# Reading a nanobody interface with ribonuclease HII

The starting design is a nanobody that sits against a mostly helical surface of ribonuclease HII from an unclassified member of the Euryarchaeota. Its CDR2 lies across target Leu38 and the helix spanning Arg50 to Glu57. CDR1 and CDR3 meet at target Leu34, and CDR3 continues to Ile61 and the loop bearing Glu30 and Asp31.

Target sequence: MRQVENRSYCFCSPKGPVIGPMVFAGITVEDDTLLKKLGVKDSKRLSPARRGKLAEEIKKIAEYETLIVTAEEIDEKRKIMTINDVEVEGFAEIIKRLKPSIVYADAADVDEERFKNDILKKLDFEIEIISKHKADNIYPVVSAASIIAKTTRDNEIEKIKEETGADFGSGYPSDVRTITFIEGWVKEKGTLPPHTRKSWKTVKRMRFHGKAGSFS

Starting nanobody: QVQLQESGGGLVQPGGSLRLSCSASGSTSNIQVMGWYRQALGKQRELVANIFVGGFANYIDSVKGRFTISRDNAKNMVYLQMNSLKPEDTAVYFCNALVYNLRRGRVEGDYWGQGTQVTVSS

All structures and binding effects here are computed and would need testing by experiment. Numbering runs sequentially along each chain, without an antibody scheme. Each step makes one substitution in the current lead, the best nanobody so far.

## Step 1: p.Gly105Leu

What happens when this CDR3 glycine gains a side chain?

Prediction: Binding is much weaker. Gly105 forms backbone hydrogen bonds with target Glu30 and Asp31, whereas the variant has no reliable placement. Leucine may crowd this close approach or distort the loop.

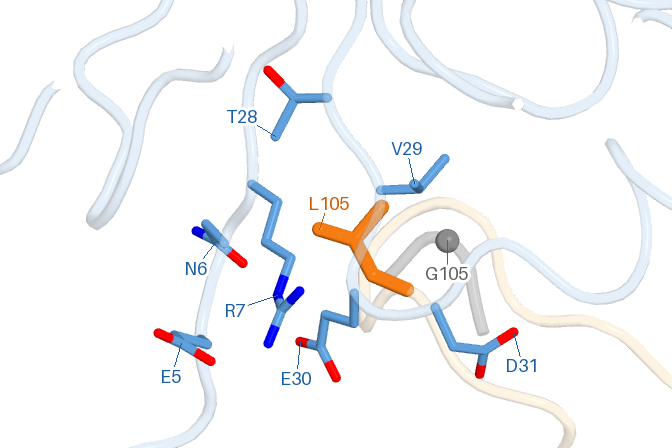
The p.Gly105Leu variant is overlaid on the earlier pose near target Val29, Glu30 and Asp31, with the old residue gray, the new orange and the target blue. Here and below, any dashes link polar atoms that lie close in one sampled model; the text goes by what most predictions agree on, which may be fewer bonds.

## Step 2: p.Phe56Leu

How does leucine compare with this CDR2 phenylalanine?

Prediction: Affinity falls sharply. Phe56 rests against target Leu38, Arg50, Lys53, Leu54 and Glu57; with leucine, the docking becomes uncertain. Hydrophobicity alone seems insufficient here.

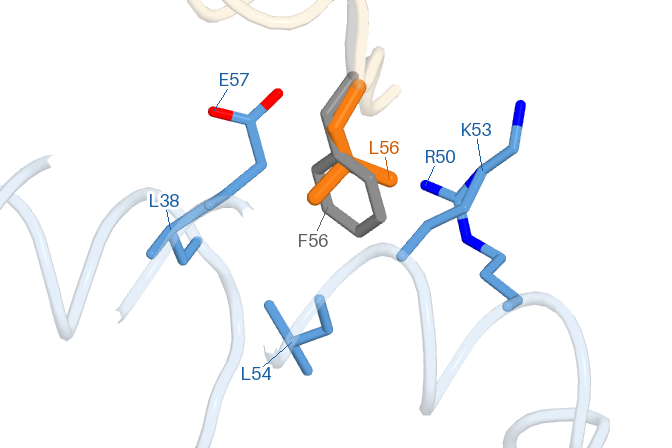
The p.Phe56Leu substitution is shown with target Leu38, Arg50, Lys53, Leu54 and Glu57.

## Step 3: p.Phe56Gln

What about a polar amide at the same position?

Prediction: The variant comes out far behind, with no dependable binding arrangement. Glutamine could hydrogen-bond to charged neighbors, but probably cannot replace the ring's packing against target Leu38 and Leu54.

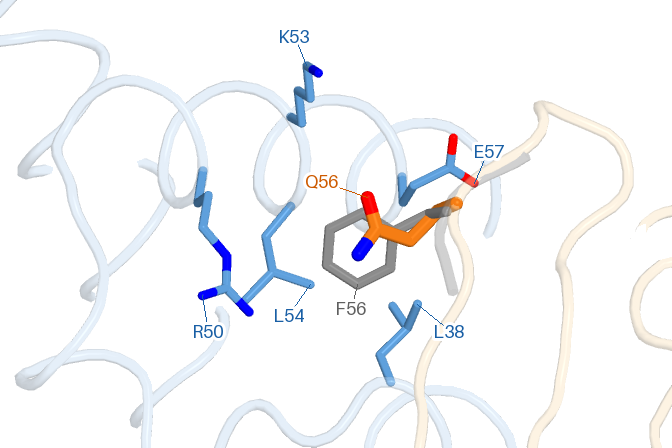
Target Leu38, Arg50, Lys53, Leu54 and Glu57 surround p.Phe56Gln.

## Step 4: p.Asn50Tyr

What does a larger residue do at this CDR2 position?

Prediction: Affinity is about the same, so the lead stays. Tyrosine keeps asparagine's hydrogen bond to the target Lys37 backbone and adds packing there, while binder Val107 reaches target Leu34. However, binder Tyr37 loses its hydrogen bond to Lys37, and binder Ala57 and Asn58 lose theirs to target Arg50. These changes may cancel.

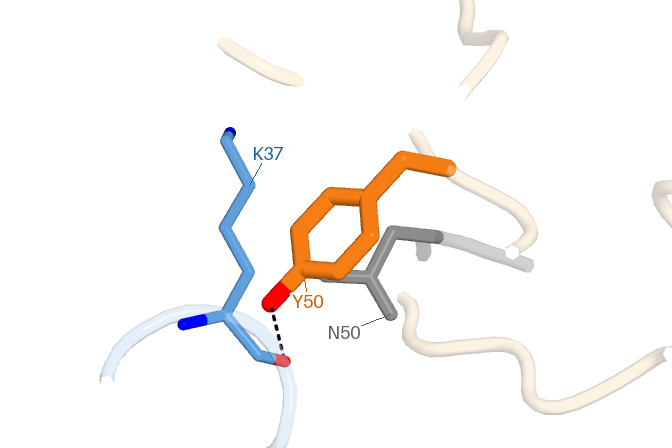
The p.Asn50Tyr substitution appears beside target Lys37.

## Step 5: p.Phe56His

How does a different aromatic ring fare?

Prediction: Histidine is strongly unfavorable, leaving the complex poorly defined. Its smaller, more polar ring probably covers the target leucines less well than phenylalanine does.

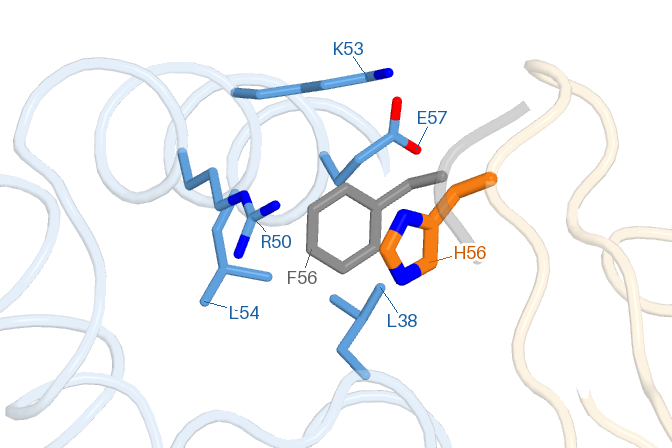
The p.Phe56His substitution is drawn among target Leu38, Arg50, Lys53, Leu54 and Glu57.

## Step 6: p.Phe52Asn

What follows from making this other CDR2 phenylalanine polar?

Prediction: Binding weakens greatly. Phe52 lies against target Leu34, Lys37 and Leu38, but the asparagine variant finds no convincing fit. A short amide likely leaves this nonpolar patch poorly covered.

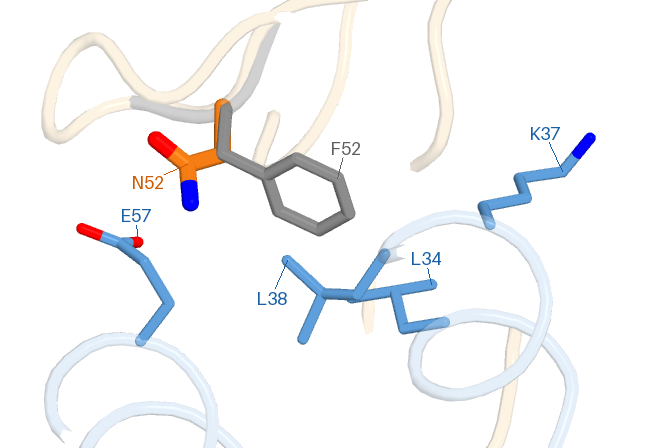
The p.Phe52Asn variant is superimposed on the earlier pose near target Leu34, Lys37 and Leu38.

## Step 7: p.Arg104Ser

What is the effect of removing this CDR3 charge?

Prediction: Affinity drops steeply. Arg104 packs against target Glu30 and forms a salt bridge with it; the serine variant cannot be placed with confidence. Lost charge, lost reach or both could be responsible.

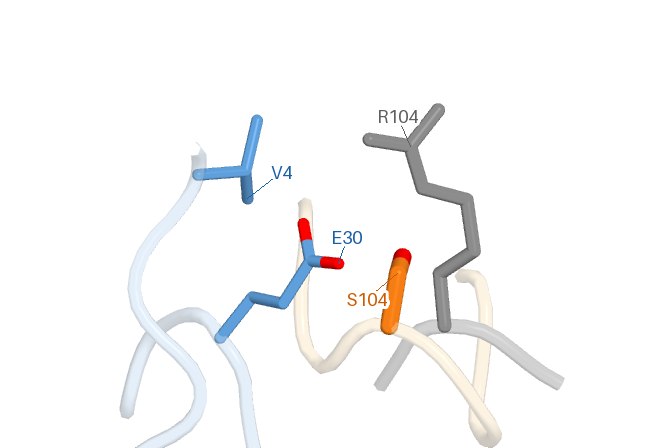
The p.Arg104Ser variant is laid over the earlier pose beside target Val4 and Glu30.

## Step 8: p.Phe56Tyr

What does adding a hydroxyl to the ring do?

Prediction: Binding is essentially unchanged, and the lead keeps phenylalanine. Tyrosine packs against the same target residues and adds no hydrogen bond. Retaining the six-membered ring seems to be what counts.

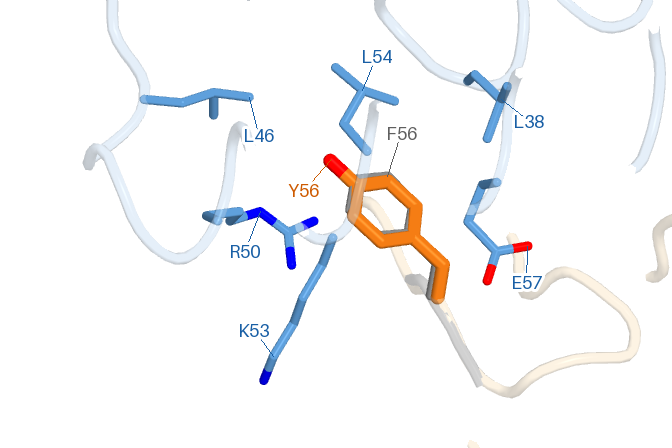
The p.Phe56Tyr substitution is shown with target Leu38, Leu46, Arg50, Lys53, Leu54 and Glu57.

## Step 9: p.Tyr100Ile

How does a branched side chain compare with this CDR3 tyrosine?

Prediction: Isoleucine comes out well behind, with the nanobody's position unresolved. Tyr100 touches target Leu34 and Ile61 and hydrogen-bonds to the Ile61 backbone. Isoleucine lacks both its ring and its hydroxyl, so their contributions cannot be separated.

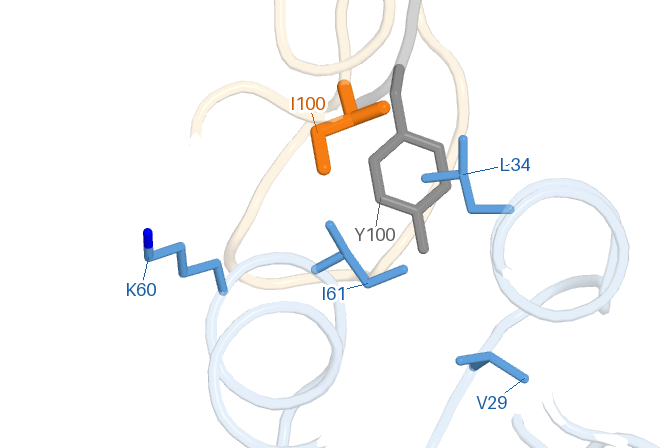
Target Val29, Leu34, Lys60 and Ile61 frame p.Tyr100Ile.

## Step 10: p.Phe56Asp

What does a negative charge do near target Arg50 and Lys53?

Prediction: It is highly unfavorable, and no credible docking emerges. Any attraction to those residues apparently fails to make up for losing the ring, and target Glu57 may repel aspartate.

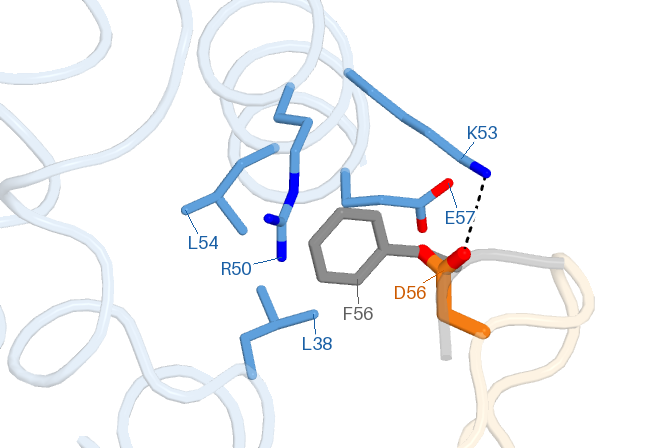
The p.Phe56Asp substitution sits among target Leu38, Arg50, Lys53, Leu54 and Glu57.

## Step 11: p.Phe52Ser

How does a small hydroxyl side chain fare here?

Prediction: Binding is far weaker, and the fit is uncertain. Like asparagine, serine probably offers too little nonpolar surface to replace the ring against target Leu34, Lys37 and Leu38.

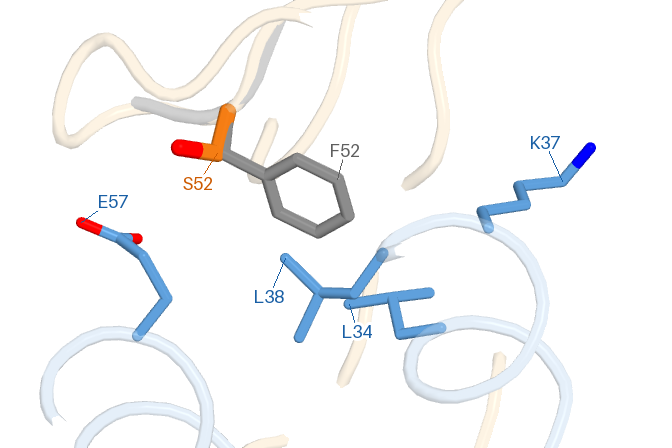
The p.Phe52Ser variant is overlaid on the earlier pose by target Leu34, Lys37 and Leu38.

## Step 12: p.Gly54Ser

What happens when this CDR2 glycine becomes serine?

Prediction: Affinity rises, and the variant becomes the current lead. Gly54 only grazes target Glu57 and Lys60, whereas serine hydrogen-bonds to Glu57. Binder Asp61 also gains a salt bridge with target Arg45, although binder Leu98 leaves target Leu34 and Tyr100 loses its packing and hydrogen bond with target Ile61. A hydroxyl suits the nearby carboxylate and plausibly explains the gain, though the wider shifts make this uncertain.

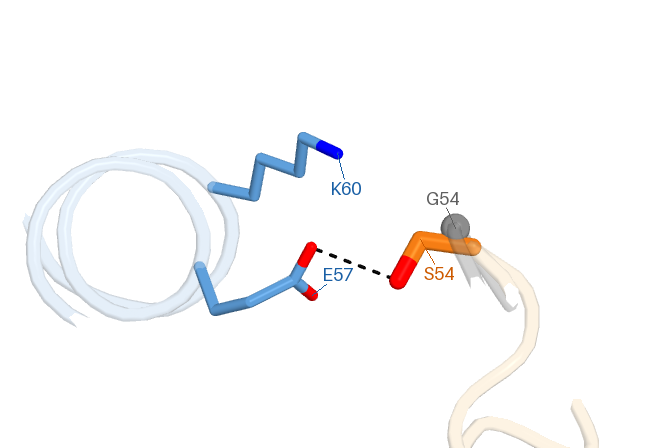
The p.Gly54Ser substitution appears with target Glu57 and Lys60.

## Step 13: p.Gln32Met

With Ser54 in place, what does a less polar CDR1 residue do?

Prediction: The variant comes out roughly level and is not carried forward. Methionine keeps glutamine's contact with target Leu34 and also reaches Ile61. Binder Tyr100 regains its packing and hydrogen bond with Ile61, but binder Leu102 loses contact there, perhaps offsetting the gains.

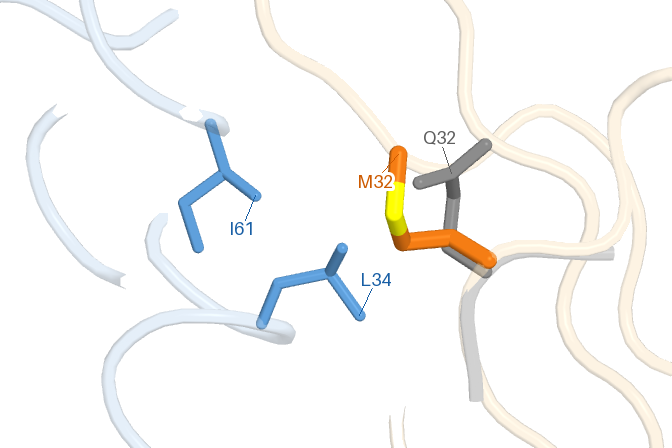
The p.Gln32Met substitution is drawn beside target Leu34 and Ile61.

## Step 14: p.Leu102Arg

What does a long, charged side chain do at this CDR3 position?

Prediction: Binding is stronger, so Arg102 joins Ser54 in the current lead. Leucine packs only against target Ile61. Arginine lies along Lys60, Ile61 and Ala62 and hydrogen-bonds to the backbone of Lys59, Lys60 and Ala62. Binder Gln32 now touches Ile61, and Tyr100 recovers its packing and hydrogen bond there. Arginine probably suits this helix end because backbone carbonyls are free to accept its hydrogen bonds.

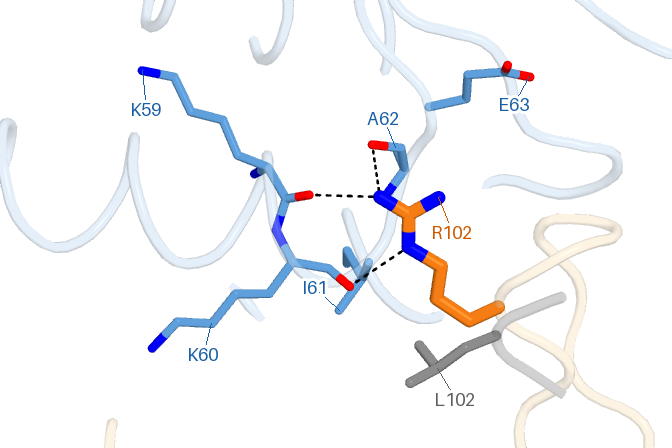
The p.Leu102Arg substitution is shown with target Lys59, Lys60, Ile61, Ala62 and Glu63.

## Step 15: p.Leu98Thr

How does threonine compare with this CDR3 leucine?

Prediction: Affinity hardly moves, and the lead keeps leucine. Both residues touch target Leu34, but threonine trades packing against Lys37 for a hydrogen bond. Target Lys37 also gains a hydrogen bond with binder Asn96 and a salt bridge with binder Asp110. Meanwhile, binder Val33 leaves Leu34, and Arg104 loses its packing and backbone hydrogen bond with target Glu30. The exchange appears to balance out.

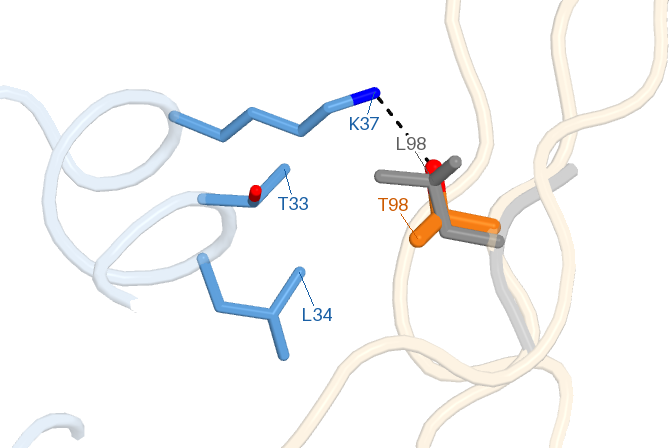
Target Thr33, Leu34 and Lys37 neighbor p.Leu98Thr.

## The final design

The best design carries p.Gly54Ser and p.Leu102Arg. Its interface is modelled with confidence, and its predicted binding is much stronger than the starting nanobody's.

Final nanobody: QVQLQESGGGLVQPGGSLRLSCSASGSTSNIQVMGWYRQALGKQRELVANIFVSGFANYIDSVKGRFTISRDNAKNMVYLQMNSLKPEDTAVYFCNALVYNRRRGRVEGDYWGQGTQVTVSS

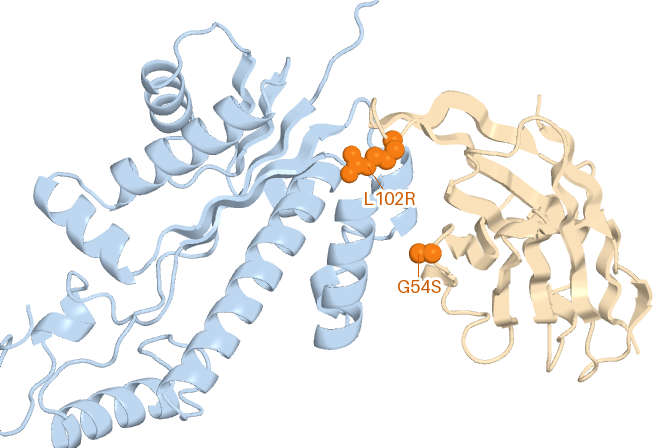
The final complex shows the target in pale blue, the binder in pale orange and the side chains of p.Gly54Ser and p.Leu102Arg as orange spheres.

## What this target wants from a binder

The predictions favor aromatic cover for the target's Leu34, Leu38, Leu54 and Ile61, supplied by binder Phe52, Tyr100 and either phenylalanine or tyrosine at 56. At the target's Glu30 loop, they favor glycine at binder position 105 and arginine at 104. Around this core, they reward Ser54 beside target Glu57 and Arg102 against the backbone near target Lys59 to Ala62.

The computed results argue against small polar residues at binder positions 52 and 104, isoleucine at 100, leucine at 105, and leucine, glutamine, histidine or aspartate at 56. Positions 32, 50 and 98 each tolerate the one alternative tried, but new contacts there come with losses elsewhere and no clear predicted gain.